Q: What is the target, and where is the site?

A: It is an ArnR1-like winged helix-turn-helix domain-containing protein, or possibly one domain of it, from a Candidatus Verstraetearchaeota archaeon. The site centers on two helices and the loop between them.

Q: We start with these sequences, and every swap is in the binder.

Target: MLEVRNKHRGDSQKMSEEKLSETELAILDALRKGMTSRGDISKHVMKIVAKSRQYGGSAALRGFAIVFGDSLESLVKKGILEKKGGIFGEKYSLTDKGKEIVARYEEELNKLKAD

Starting minibinder, 94 residues: DDEEIEFFEEEYDEEDAKSFEEFLKSLDSENFEGLLEFAELVQKVRVRKLEEHGNVSEEFVERLDRFLDVVLYFYINGEKEKALRLFKALEKLQ

Predicted complex (target, then binder):
Amino acid sequence: MLEVRNKHRGDSQKMSEEKLSETELAILDALRKGMTSRGDISKHVMKIVAKSRQYGGSAALRGFAIVFGDSLESLVKKGILEKKGGIFGEKYSLTDKGKEIVARYEEELNKLKAD
Amino acid sequence: DDEEIEFFEEEYDEEDAKSFEEFLKSLDSENFEGLLEFAELVQKVRVRKLEEHGNVSEEFVERLDRFLDVVLYFYINGEKEKALRLFKALEKLQ
């Protein structure tokens, strides 16, 4: 395992494949569909996660709030998303790195169903 | 404060809570974002309380989680002042 990672450039790209959570993928799906605000993105992501996990009650909402916030920040720190402040609030967009990741994960992203 | 907590728990209606997911799906993005900000704060307090308590019984966790359900229930139903009062009472709970 370790030797394969080192020999096949087991850097952040390999880690991204193994560490992209359902929530992170759902965020990317929102962005590739043109959503830019935290509100639009979070509502889209909630629909995906709630459907796959049959969310219910306040415990699920509380857990989602933490996981969503952490996932969004993680994607910004990894350079996959960029955050811009404006007069009307923060907006998010895919970086060039983010667009490459979205293209690579297209099949997984297409399996997500927010309705 | 324990007495205030018990009073608000009596007003909590579990059957209304069953429509929770449908209500969340109906919220516009701005209101949904506001609700998530409050839910995040509530969850951080839950984590802190469990860490401070040390030896956590299942009964304590169940009571804490029911209390948090009541807080979010009142917040969602437009009784935000009541929800915030209950939330502040939680910080005193041992």
């Amino acid at each position: 395992m370790l030797e394969v990672r080192n020999k096949h450039r087991g850097d952040s790209q390999k880690m991204s494949e193994e560490k992209l959570s359902e929530t992170e993928l759902a965020i990317l799906d929102a962005l590739r569909k043109g959503m830019t605000s935290r509100g639009d993105i979070s509502k889209h992501v909630m629909k995906i996660v709630a459907k796959s996990r049959q969310y219910g009650g306040s415990a699920a909402l509380r857990g989602f709030a933490i996981v969503f916030g952490d996932s969004l920040e993680s994607l910004v720190k990894k350079g996959i998303l960029e955050k811009k402040g404006g007069i009307f609030g923060e907006k998010y967009s895919l970086t060039d790195k983010g667009k490459e990741i979205v293209a690579r994960y297209e099949e997984e992203l297409n399996k997500l169903k927010a309705d | 404060d324990d007495e205030e907590i018990e009073f608000f728990e009596e007003e909590y209606d579990e059957e209304d809570a069953k429509s929770f997911e449908e209500f969340l799906k109906s919220l516009d993005s701005e209101n949904f974002e506001g609700l998530l900000e409050f839910a995040e704060l509530v969850q951080k307090v839950r984590v802190r309380k469990l860490e401070e308590h040390g030896n956590v019984s299942e009964e304590f966790v169940e009571r804490l989680d029911r209390f948090l359900d009541v807080v979010l229930y009142f917040y969602i139903n437009g009784e935000k002042e009541k929800a915030l009062r209950l939330f502040k009472a939680l910080e005193k709970l041992q």

How firm are the answers?

A: Structures and binding effects alike are computed, and none has been checked by experiment.

Q: Binder Ala39 sits against target Leu61 and Arg62. After p.Ala39Glu, is binding more or less avid?

A: Less avid, the prediction suggests. No reliable binding arrangement emerges. Despite the nearby arginine, glutamate may be too large and polar for this snug spot.

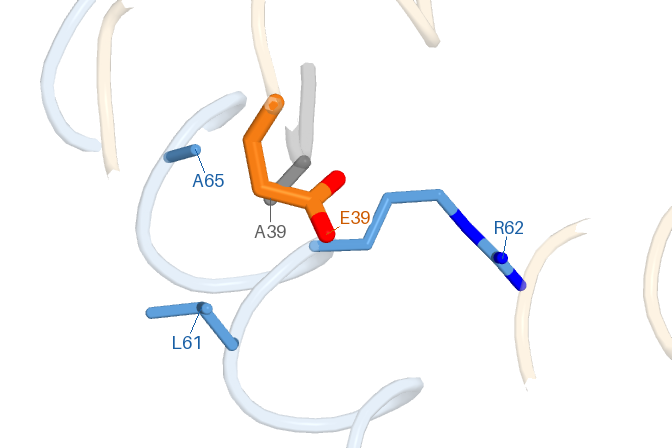
p.Ala39Glu near target Leu61, Arg62 and Ala65, with the old side chain gray, the new one orange and target residues blue. Only one of the repeated predictions is pictured each time, with dashes for its possible hydrogen bonds; the text counts only contacts that most of the models share.

Q: Binder Phe32 rests on target Ser42, Lys43, Met46 and Phe64. Would p.Phe32Asp make the binder better?

A: Probably not; it looks worse, and its placement becomes uncertain. A small, charged aspartate presumably cannot replace the ring's broad hydrophobic surface.

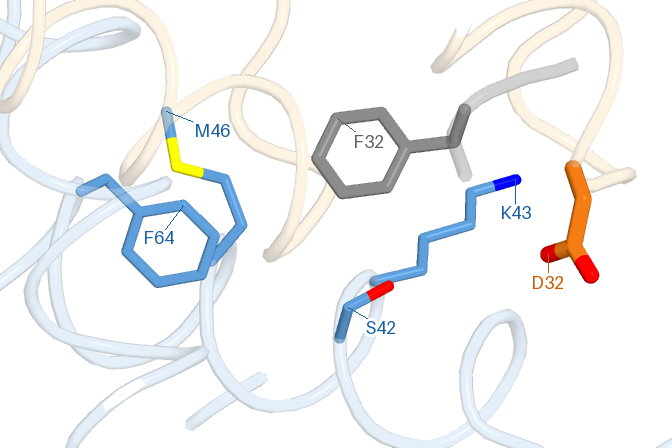
p.Phe32Asp overlaid on the earlier pose, with target Ser42, Lys43, Met46 and Phe64.

Q: Binder Phe20 lies against target Gly57 and Ser58. Is p.Phe20Leu beneficial, detrimental or neutral?

A: Neutral, by prediction, so the starting design remains the current lead. Leucine only grazes target Ala50 and Gly56, but new backbone hydrogen bonds nearby may compensate.

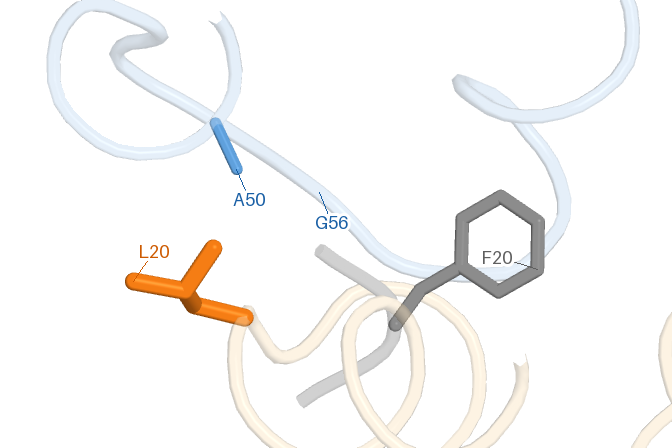
p.Phe20Leu with target Ala50 and Gly56, the old binder overlaid on the new pose.

Q: Binder Ser26 brushes target Lys43, and binder Leu68 meets target Arg62. Should I expect p.Ser26Asp with p.Leu68Gln to boost binding?

A: No, expect a decline. The candidate finds no dependable fit. Losing leucine's nonpolar contact could matter, but either swap may be responsible.

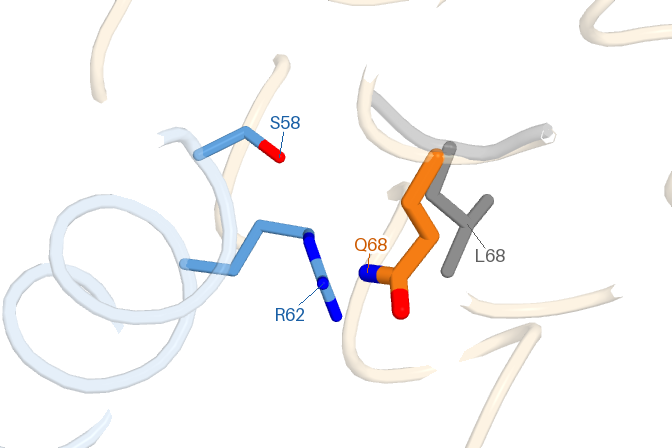
p.Leu68Gln overlaid on the earlier pose, with target Ser58 and Arg62.

Q: Binder Ser29 touches target Gly39 and hydrogen-bonds to target Asp40. What happens with p.Ser29Tyr plus p.Ala39Glu, again beside target Leu61 and Arg62?

A: Predicted binding gets weaker, with no trustworthy docking. The glutamate does that alone, so tyrosine's own effect is unknown.

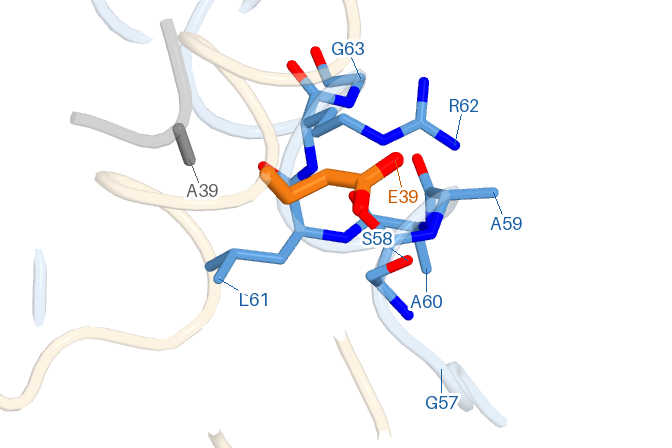
p.Ala39Glu overlaid on the earlier pose, with target residues Gly57 through Gly63.

Q: Binder Glu21 skims target Gln54 and Tyr55. After p.Glu21Asp, is binding more or less avid?

A: More avid in the model, making this the current lead. Aspartate settles against target Tyr55; the shorter side chain may fit this loop better while keeping the charge.

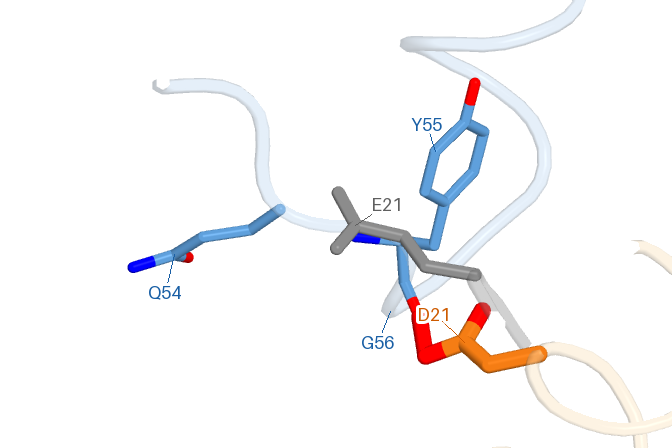
p.Glu21Asp with target Gln54, Tyr55 and Gly56.

Q: Binder Glu40 forms a salt bridge with target Arg38. Would p.Glu40Met make the binder better?

A: Probably not; it looks worse. Methionine reaches target Ala65, but that nonpolar contact apparently does not repay the lost charge pairing.

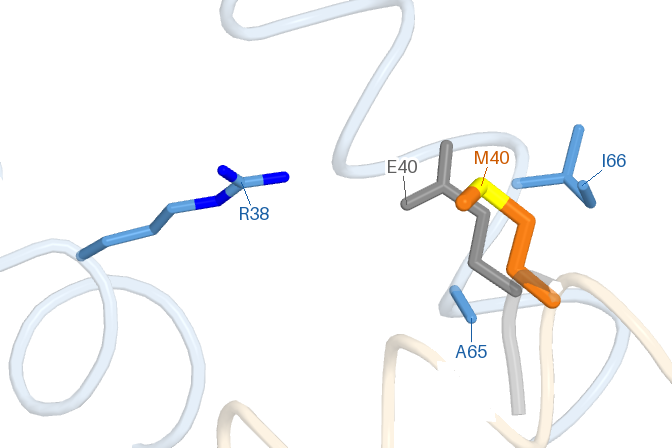
p.Glu40Met with target Arg38, Ala65 and Ile66.

Q: Binder Phe20 now just grazes target Gly57, while binder Leu36 nestles against target Leu61, Phe64 and Ala65. Which label suits p.Phe20His with p.Leu36Phe?

A: Detrimental, as predicted, with no convincing complex. A ring at 36 may crowd the hydrophobic patch, though the more polar histidine could also contribute.

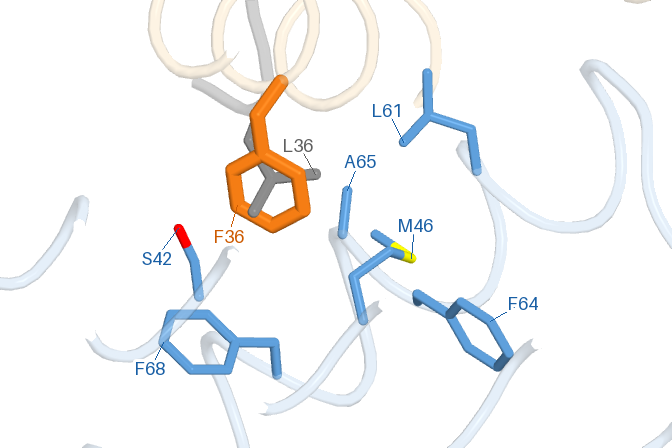
p.Leu36Phe with target Met46, Leu61, Phe64 and Ala65.

Q: Binder Glu37 and Lys44 have no lasting target contacts in the current lead. Should I expect p.Glu37Lys with p.Lys44Arg to boost binding?

A: Yes, a boost is likely, and both carry forward. Arg44 leans on target Ile66 and forms a salt bridge with target Asp70, while Lys37 brushes target Arg38 and Glu90. Better charge matching may explain it, though neither swap is isolated.

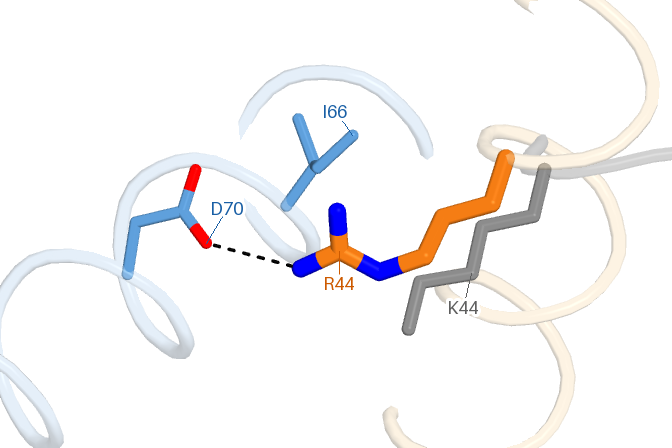
p.Lys44Arg with target Ile66 and Asp70.

Q: Binder Gln43 hydrogen-bonds to target Arg62 and lies along it and target Ile66. What happens with p.Gln43Met?

A: Predicted binding gets much weaker. Methionine touches both residues but loses the hydrogen bond, and binder Ala39 and Glu40 lose contacts too. Glutamine's polar tip may help seat this helix.

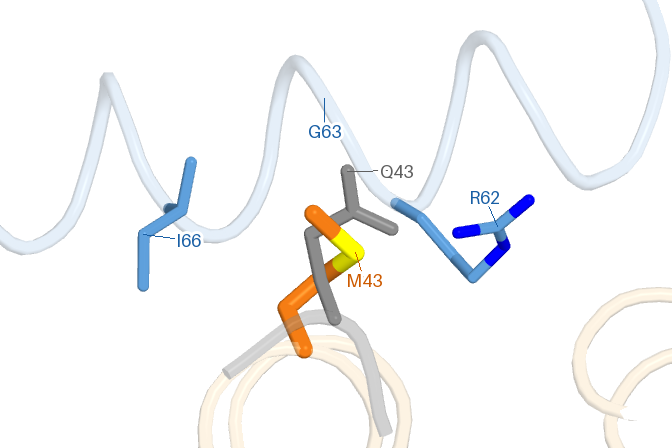
p.Gln43Met with target Arg62, Gly63 and Ile66.

Q: Binder Phe32 covers target Ser42, Lys43 and Met46, and binder Leu35 meets target Leu61. After p.Phe32Glu with p.Leu35Gln, is binding more or less avid?

A: Far less avid, the model suggests. The binder docks differently, with Glu32 making no lasting contact and Gln35 scarcely reaching target Leu61. Together they probably strip away the interface's hydrophobic center.

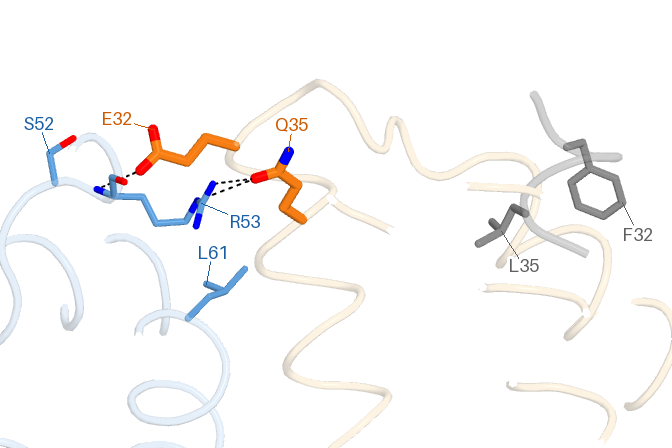
p.Phe32Glu and p.Leu35Gln with target Ser52, Arg53 and Leu61, the old binder overlaid on the new pose.

Q: Binder Phe20 now rests on target Gly57 and Leu61. Would p.Phe20Leu make this binder better?

A: Probably, yes, and it becomes the current lead. Leucine keeps both contacts, while binder Leu36 loses target Leu61 and binder Asp65 loses its salt bridge to target Arg62. The contacts do not explain the gain, but the earlier neutral result suggests that the surrounding sequence matters.

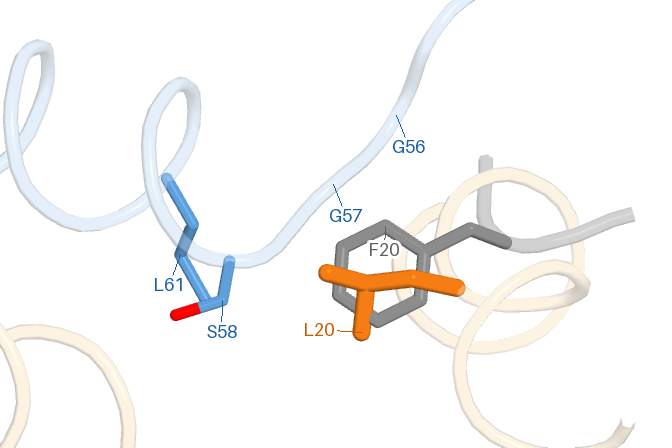
p.Phe20Leu with target Gly56, Gly57, Ser58 and Leu61.

Q: Binder Glu33 touches target Arg38 and hydrogen-bonds to target Gly39's backbone; binder Gln43 still holds target Arg62 and Ile66. Which label suits p.Glu33Asp with p.Gln43Glu?

A: Neutral, by prediction, so neither is kept. The binder shifts, and Asp33 and Glu43 form salt bridges with target Arg38 and Arg62, respectively. Lost hydrogen bonds and Asp33's closeness to the negative target Glu90 may offset them.

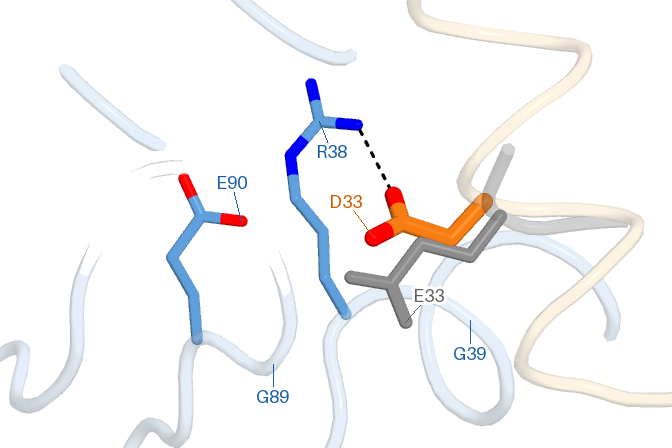
p.Glu33Asp with target Arg38, Gly39 and Glu90.

Q: Should I expect p.Gln43Glu alone, at that same contact with target Arg62 and Ile66, to boost binding?

A: No, expect a steep decline. Glu43 gains a salt bridge to target Arg62, but binder Asp69 loses its own, and glutamine's hydrogen bond goes. The acids may compete for one arginine. Compared with the previous candidate, this suggests that Asp33 makes Glu43 tolerable.

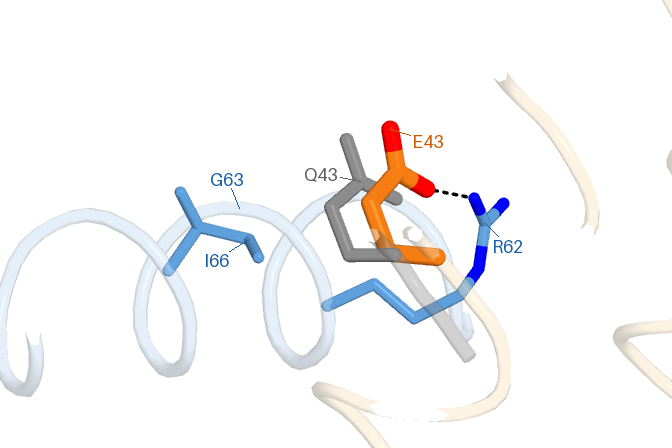
p.Gln43Glu with target Arg62, Gly63 and Ile66.

Q: Binder Leu50 has no persistent target contact. What happens with p.Leu50Met?

A: Predicted binding gets much weaker, and the binder cannot be placed reliably. Interface contacts offer no explanation; leucine may support the binder's own fold.

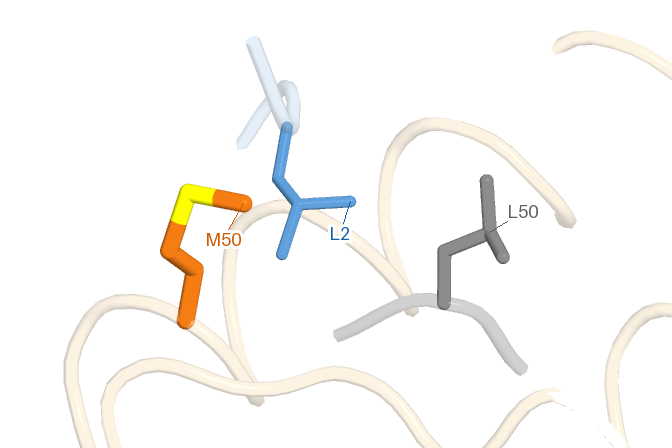
p.Leu50Met overlaid on the earlier pose, with target Leu2.

Q: Binder Leu72 presses against target Ser58 and Arg62. After p.Leu72Thr, is binding more or less avid?

A: More avid in the model, so it carries forward. Threonine only brushes target Tyr55 and Leu61, but the binder shifts. Its Lys18 and Leu20 make backbone hydrogen bonds with target Tyr55 and Arg53, and Leu20 reaches target Met46. The smaller side chain may ease this repositioning.

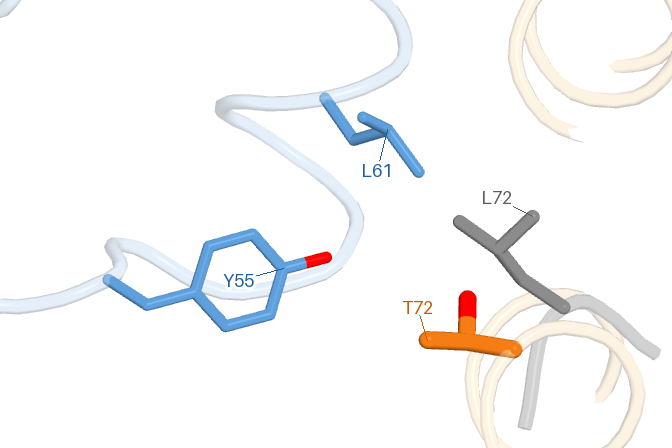
p.Leu72Thr with target Tyr55 and Leu61, the old binder overlaid on the new pose.

Q: Binder Glu33 still contacts target Arg38 and Gly39's backbone, and binder Gln43 contacts target Arg62 and Ile66. Would p.Glu33Asp with p.Gln43Glu make this binder better?

A: Probably, yes, and both are kept. The two arginine salt bridges return, although Asp33 again nears target Glu90 and binder Arg44 leaves target Ile66. The pair previously came with a shift resembling the one Thr72 brings, so the current lead may already be positioned to suit it.

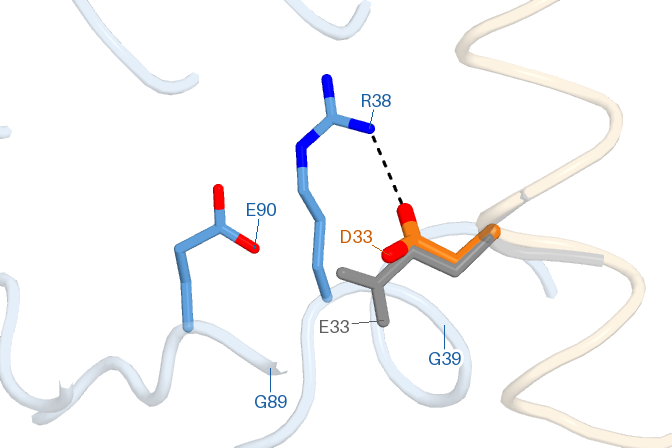
p.Glu33Asp with target Arg38, Gly39 and Glu90.

Q: Which design is best overall?

A: This last candidate, predicted to be far better than the start, with a confidently modeled interface. It carries p.Phe20Leu, p.Glu21Asp, p.Glu33Asp, p.Glu37Lys, p.Gln43Glu, p.Lys44Arg and p.Leu72Thr.

Final sequence: DDEEIEFFEEEYDEEDAKSLDEFLKSLDSENFDGLLKFAELVERVRVRKLEEHGNVSEEFVERLDRFLDVVTYFYINGEKEKALRLFKALEKLQ

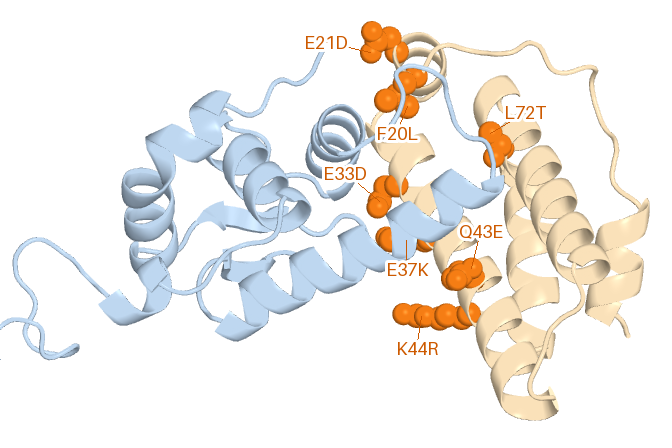
The final complex, target pale blue and binder pale orange, with side chains that differ from the start as orange spheres.

Q: What does this target want from a binder?

A: The predictions favor a hydrophobic center: binder Phe32, Leu35, Leu36 and a small Ala39, covering target Met46, Leu61, Phe64 and Ala65. Beside it, they favor binder Leu20, Asp21 and a compact Thr72, with backbone hydrogen bonds to the target loop at Arg53 and Tyr55. Binder Ser29 supplies hydrogen bonds around target Asp40.

Around the rim, they favor complementary charges: binder Asp33 for target Arg38, binder Lys37 for target Glu90, and binder Glu43 and Asp65 for target Arg62. Context matters, since Lys37 arrives only with Arg44, and Glu43 features in a gain only alongside Asp33 and Thr72; otherwise glutamine is the safer choice.

They disfavor acids at binder positions 32 and 39, and methionine at 40, 43 or 50. A new salt bridge alone is no reason to expect tighter binding.